Reshaping a nanobody against a sigma-70 region 2 protein

The surface this nanobody covers is built mostly from helices, with aromatic and aliphatic side chains lying beside a few charged ones. It belongs to an RNA polymerase sigma-70 region 2 domain-containing protein from an Actinomycetes bacterium. All structures and binding outcomes here are computed, not measured.

Target sequence: MPGDRLSATPHRCPGFVTDLVLRCADGEEEALGRLVDLFLPWVLGVVGEASSLMTDALAVEAFGRMWREAPGFDPKLGGAVAWVLEQARLTRVDTLRRGGLRSATAGD

Starting nanobody: EVQLVESGGGLVQAGESLRLSCAASGSISNAILVGWYRQPPGKQREGVAAIGDDDETIYAESVKGRFAISKANAKNTVYLQMNSLRPEDTAVYYCKVFRGDDSYWGQGTQVTVSS

Residues are numbered sequentially along each chain, not by an antibody scheme. Each variant adds one substitution to the best design so far and is compared with that design.

In the binder's CDR1, I32 rests against target F16. Does I to F at position 32 confer improved recognition of the target?

Prediction: No, recognition is about the same. The ring keeps target F16 and also reaches L38, but the extra hydrophobic contact appears to add little. I32 stays.

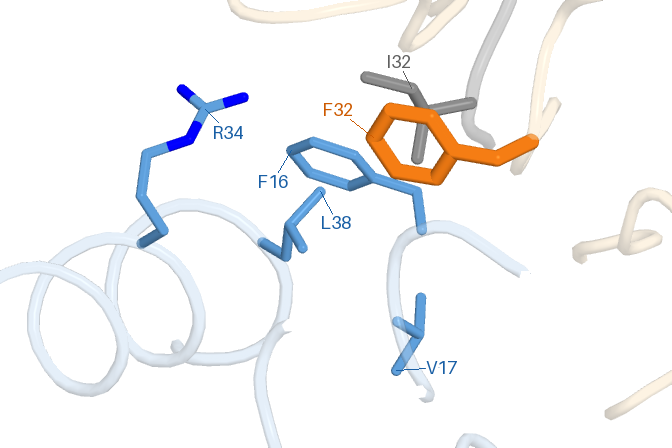
I to F at position 32 near target F16, V17, R34 and L38, with the old side chain gray, the new one orange and target residues blue. Each close-up shows one of several predicted models, with close polar atoms joined by dashes; the text counts only contacts that most of the models share.

Binder E56, in CDR2, lies against target G79 and V81 and hydrogen bonds to the backbone of A82. Estimate whether E to N at position 56 improves, impairs or maintains binding.

Prediction: It likely maintains binding. The shorter asparagine only grazes target A82, while the pose shifts and binder F98 meets target F16. The glutamate's contacts may be dispensable, or the new contact may compensate. E56 stays.

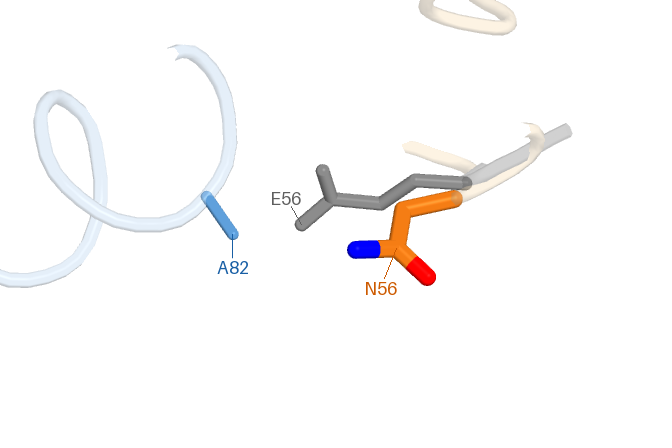
E to N at position 56 near target A82, with the old binder laid onto the new pose.

Binder D101, in CDR3, has no consistent contact with the target. Does D to E at position 101 reduce binding?

Prediction: No, binding holds. The longer acid brushes target R34, probably too lightly for the opposite charges to matter. The substitution is not kept.

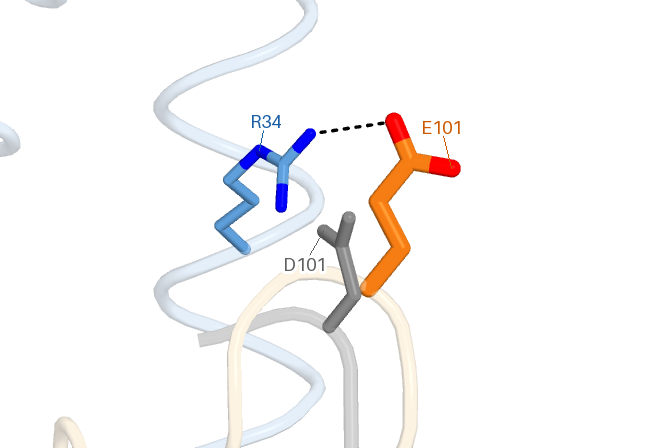
D to E at position 101 near target R34.

Binder I32 still leans on target F16. Does I to N at position 32 improve recognition?

Prediction: Yes, recognition improves. Asparagine keeps the F16 contact, and a salt bridge appears between binder K96 and target D37. Since phenylalanine brought no gain, this position seems not to need hydrophobic bulk, and a small polar group may let nearby residues settle better. N32 is carried forward.

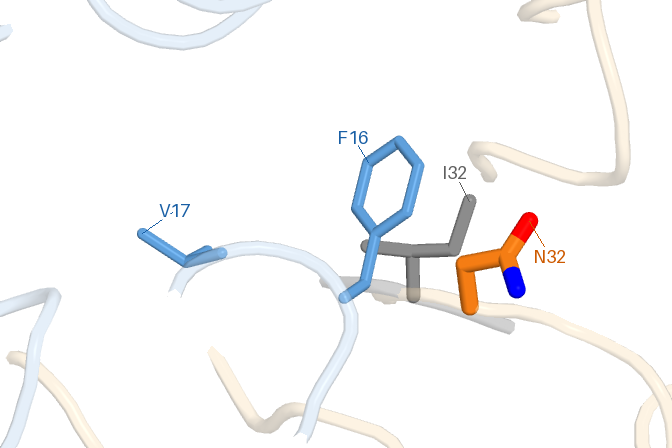
I to N at position 32 near target F16 and V17.

Binder G52, in CDR2, has no side chain and no lasting target contact. Estimate whether G to F at position 52 improves, impairs or maintains binding.

Prediction: It likely improves binding. The ring settles against target V17, F39 and V81, and binder D53 now meets target F16. Filling this hydrophobic space apparently outweighs losses in CDR3: the K96 salt bridge, the F98 contact with target D37 and the G100 backbone hydrogen bond to target R34. F52 joins the best design so far.

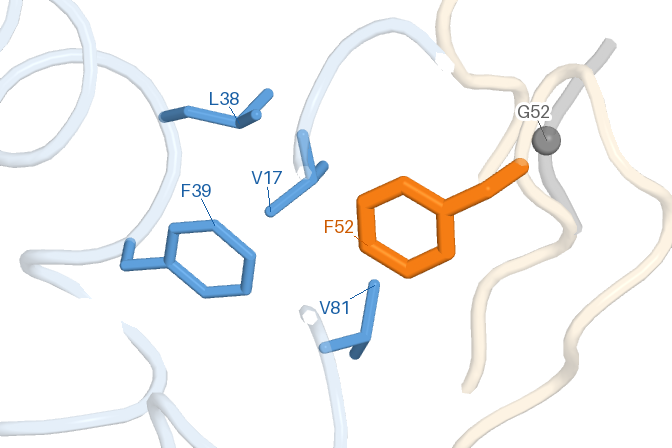
G to F at position 52 near target V17, L38, F39 and V81.

Binder I58, in CDR2, nestles among target W42, V81 and L85. Does I to W at position 58 reduce binding?

Prediction: Yes, by a large margin. Tryptophan touches target A82 and L85 but gives up W42 and V81, and binder E56 loses its hold on target V81 and A82. The indole is probably too large for the space isoleucine occupies. I58 stays.

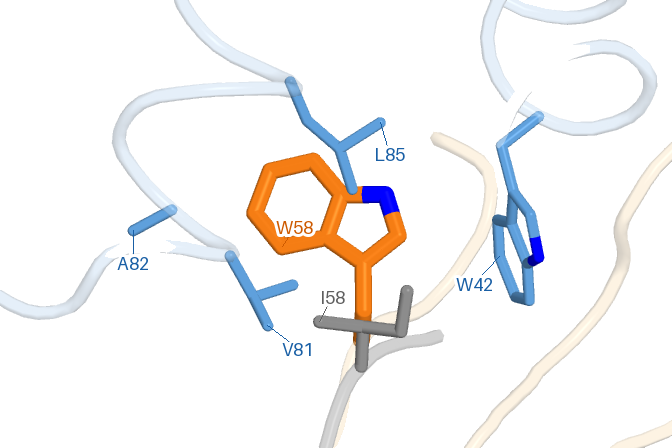
I to W at position 58 near target W42, V81, A82 and L85.

Binder L33, in CDR1, sits against target L38. Does L to I at position 33 give better recognition?

Prediction: No, recognition worsens. Isoleucine touches target F16 as well as L38, and binder K96 and F98 regain target D37. However, binder E56 loses its hydrogen bond to A82, I58 leaves L85 and F98 leaves F16. Branching nearer the backbone may nudge the binder into a poorer overall fit. L33 stays.

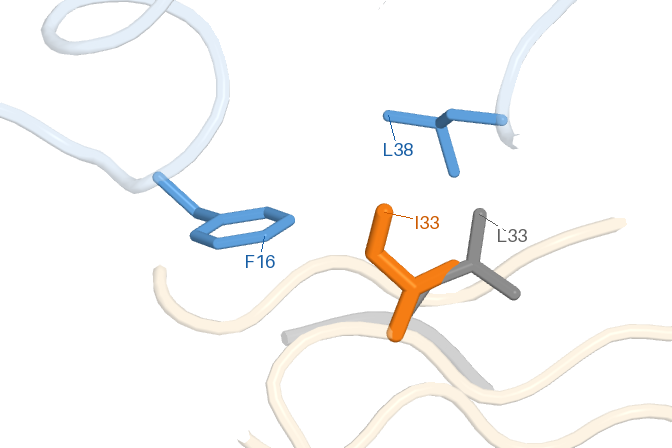
L to I at position 33 near target F16 and L38.

Binder G100, in CDR3, now has no regular contact with the target. Estimate whether G to L at position 100 improves, impairs or maintains binding.

Prediction: It likely impairs binding. Leucine only skims target F16 and R34. These contacts do not explain the drop, though the loop may need glycine's flexibility. G100 stays.

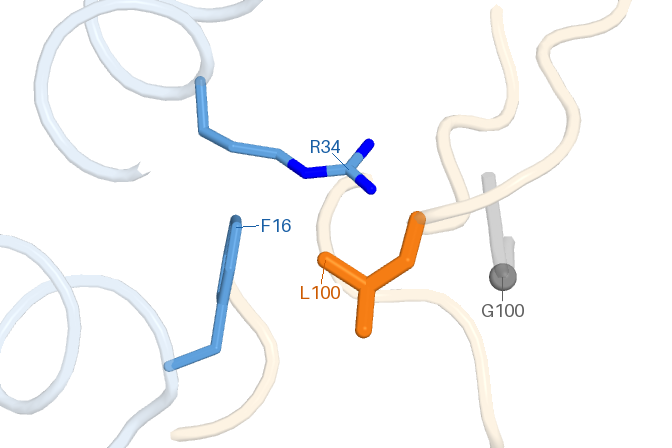
G to L at position 100 near target F16 and R34, with the old binder laid onto the new pose.

Binder F98, in CDR3, lies against target F16 and L38. Does F to L at position 98 reduce binding?

Prediction: No, it increases binding. Leucine keeps target F16 and lets go of L38. A lost contact does not itself explain a gain, but a smaller hydrophobic side chain may fit more comfortably here. L98 is carried forward.

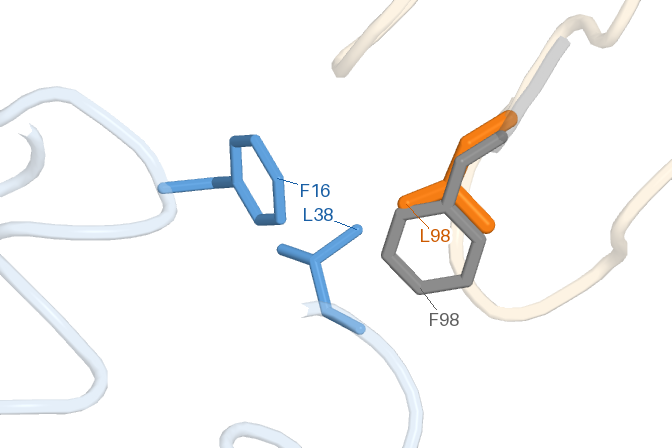
F to L at position 98 near target F16 and L38.

Binder D53, in CDR2, touches target G15 and F16 and hydrogen bonds to the F16 backbone. Does D to A at position 53 improve recognition?

Prediction: No, recognition worsens. Alanine makes no dependable contact, and binder E56 slips off target G79. A methyl group cannot hydrogen bond as a carboxylate does, so the loop probably loses an anchor. D53 stays.

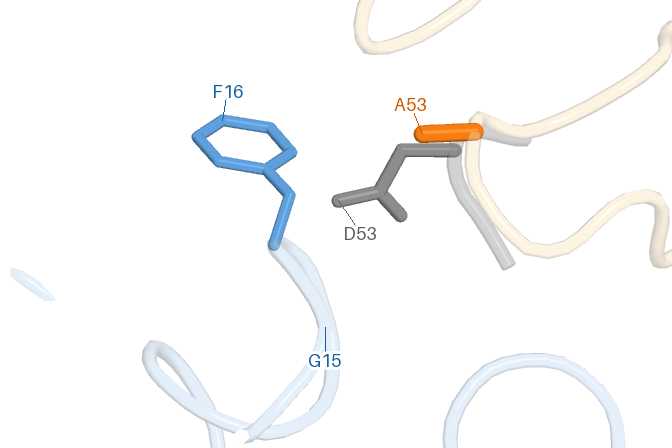
D to A at position 53 near target G15 and F16.

Binder E56 now touches target G79 and V81 and hydrogen bonds to the backbone of A80, V81 and A82. Estimate whether E to Y at position 56 improves, impairs or maintains binding.

Prediction: It likely maintains binding. Tyrosine rests on target V81 without those hydrogen bonds, and binder D101 comes against target R34. An acid suits the exposed backbone amides at the start of a helix, yet it seems replaceable here. E56 stays.

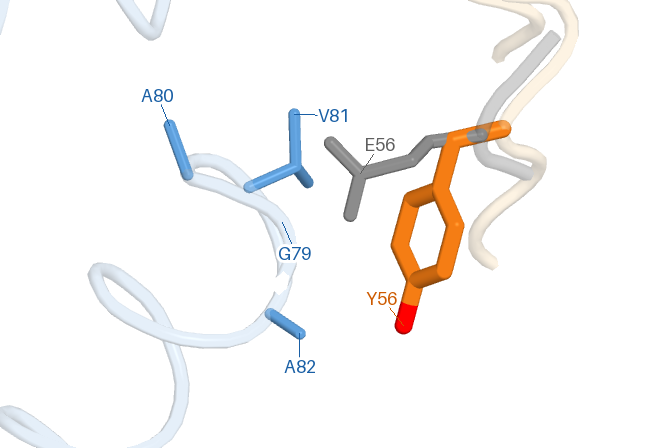
E to Y at position 56 near target G79, A80, V81 and A82.

The same binder glutamate keeps its grip on target G79 through A82. Does E to S at position 56 reduce binding?

Prediction: No, binding holds. Serine scarcely reaches target V81. With asparagine, tyrosine and serine all tolerated, the glutamate's hydrogen bonds seem to add little on balance, perhaps because water can take their place. Serine is not kept.

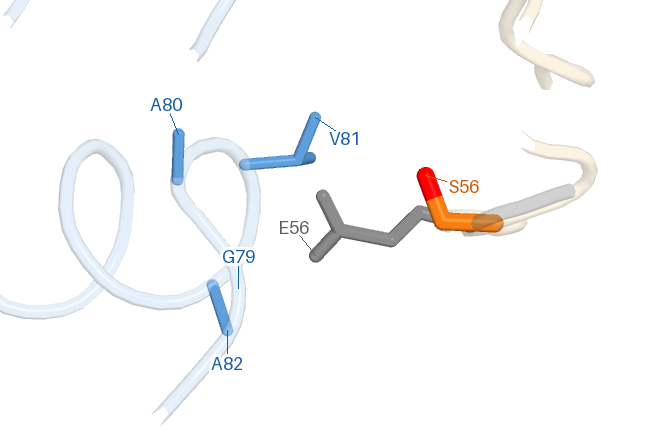
E to S at position 56 near target G79, A80, V81 and A82.

Binder I58 remains in contact with target W42, V81 and L85. Does I to Y at position 58 confer improved recognition?

Prediction: No, recognition worsens. Tyrosine retains only target V81, and binder E56 loses G79, V81 and its hydrogen bond to A82. As with tryptophan, an aromatic ring seems too bulky for this space. I58 stays.

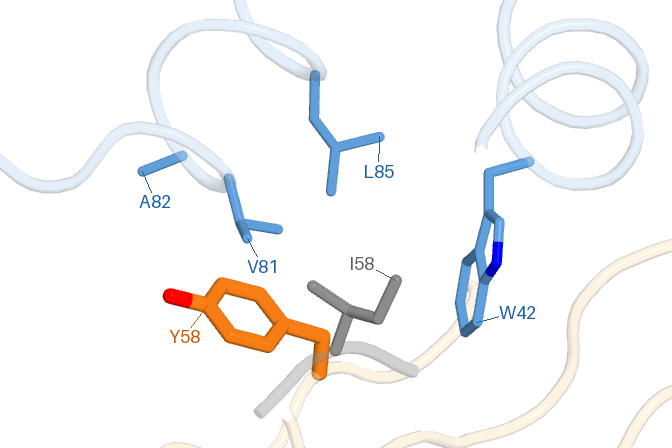
I to Y at position 58 near target W42, V81, A82 and L85.

Binder F52 sits against target V17, F39 and V81. Estimate whether F to L at position 52 improves, impairs or maintains binding.

Prediction: It likely impairs binding. Leucine keeps target V17 and V81 but misses F39, and binder I58 loses target L85. The site appears to reward the ring's reach and its contact with another aromatic. F52 stays.

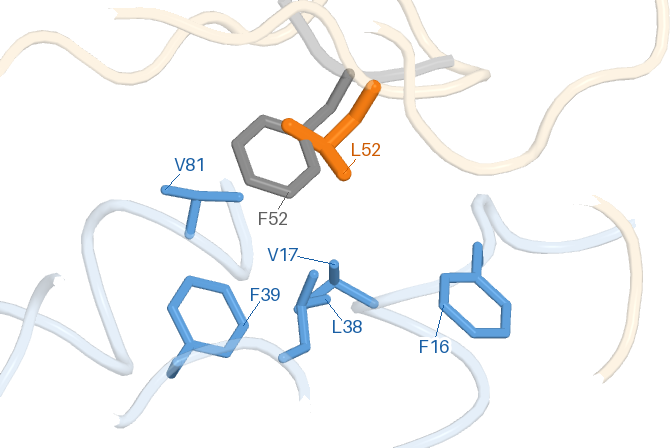
F to L at position 52 near target F16, V17, L38, F39 and V81.

In the best design so far, binder D101 forms a salt bridge with target R34. Does D to P at position 101 reduce binding?

Prediction: No, binding holds. Proline has no charge and only brushes R34. As glutamate also made little difference earlier, this charge pair probably contributes little. D101 stays.

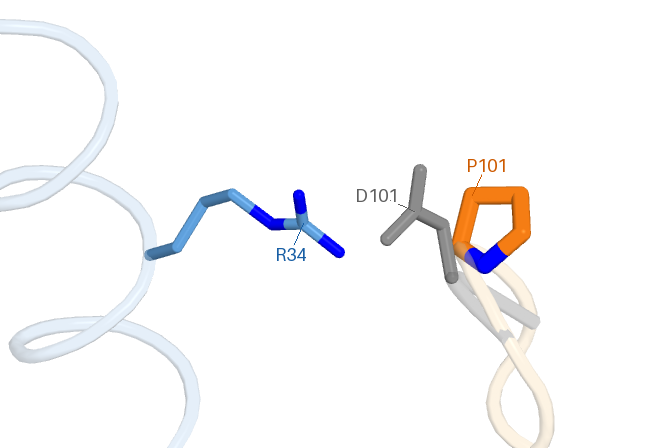
D to P at position 101 near target R34.

Binder F52 still spans target V17, F39 and V81. Does F to G at position 52, which restores the starting residue, improve recognition?

Prediction: No, recognition is far worse. Glycine loses those contacts and binder D53 no longer rests on target F16, although binder L98 gains target L38. The order of phenylalanine, then leucine, then glycine suggests that filling this hydrophobic site is what counts. F52 stays.

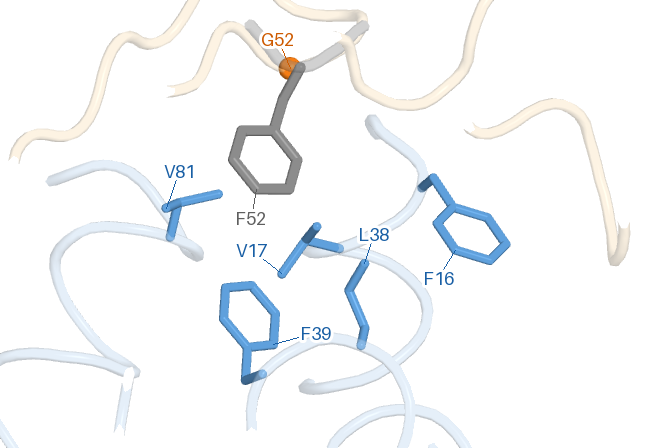
F to G at position 52 near target F16, V17, L38, F39 and V81.

Binder K96, in CDR3, makes only glancing contact with target L38. Estimate whether K to R at position 96 improves, impairs or maintains binding.

Prediction: It likely maintains binding. Arginine keeps the positive charge and grazes target D37 and L38 without forming a salt bridge, so little seems to change. K96 stays.

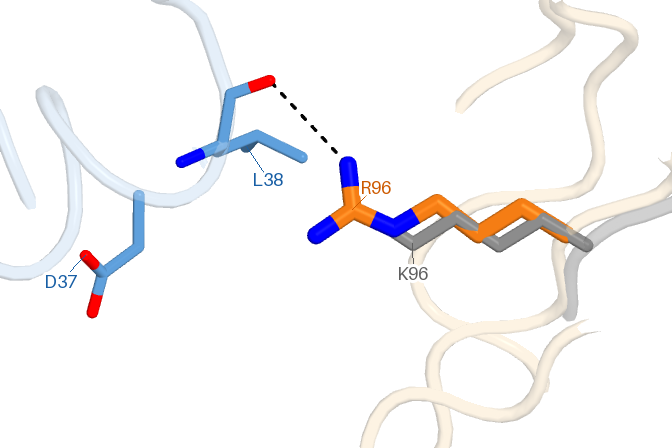
K to R at position 96 near target D37 and L38.

Binder I58 is bordered by target W42, V81 and L85. Does I to T at position 58 reduce binding?

Prediction: No, it increases binding. Threonine keeps the same neighbors, so contacts alone do not explain the gain. It is branched like isoleucine but smaller and more polar, and the poor results with aromatic rings suggest a tight space that favors a compact side chain. T58 is carried forward.

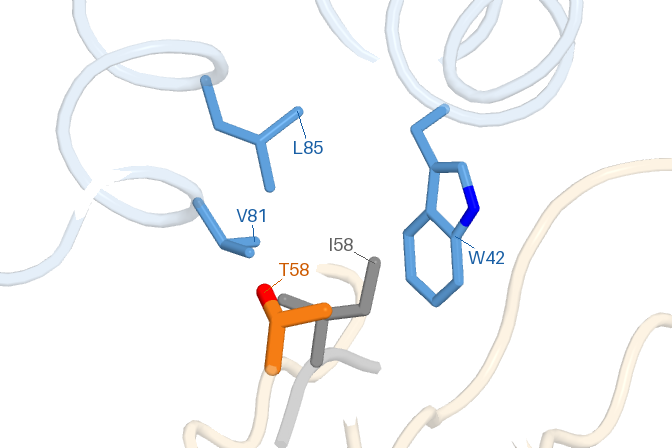
I to T at position 58 near target W42, V81 and L85.

The best design overall combines I to N at position 32, G to F at position 52, I to T at position 58 and F to L at position 98. It is predicted to bind far better than the starting nanobody, and its interface is modelled with confidence.

Final nanobody: EVQLVESGGGLVQAGESLRLSCAASGSISNANLVGWYRQPPGKQREGVAAIFDDDETTYAESVKGRFAISKANAKNTVYLQMNSLRPEDTAVYYCKVLRGDDSYWGQGTQVTVSS

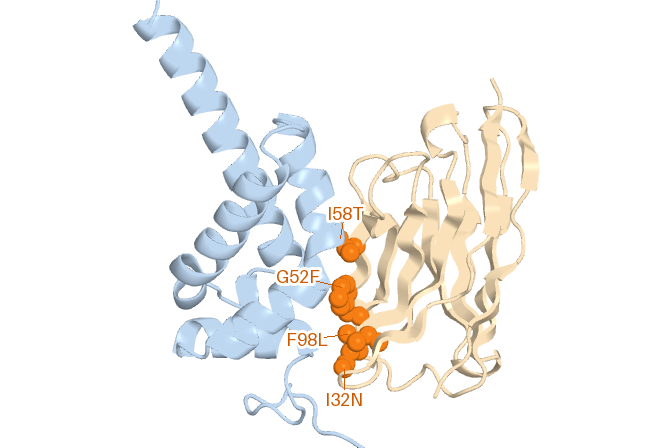
The final complex, with the target pale blue, the binder pale orange and side chains that differ from the start as orange spheres.

The predictions favor a binder that grips this target mainly through CDR2. They call for an aromatic ring at binder position 52 against target V17, F39 and V81, an aspartate at 53 bonding to the F16 backbone, and a compact branched residue at 58 among W42, V81 and L85. Around target F16, they prefer a small polar asparagine at binder position 32 and leucine over phenylalanine at 98. Binder Y37, G47 and A50 meet target P41 and W42, and binder D54 touches target G15, but these positions are never varied, so their importance is untested.

Binder positions 56, 96 and 101 tolerate the substitutions tried, even where hydrogen bonds or a salt bridge disappear. The changes the predictions advise against are shrinking position 52, putting alanine at 53, placing an aromatic ring at 58, exchanging leucine for isoleucine at 33 and replacing the glycine at 100 with leucine.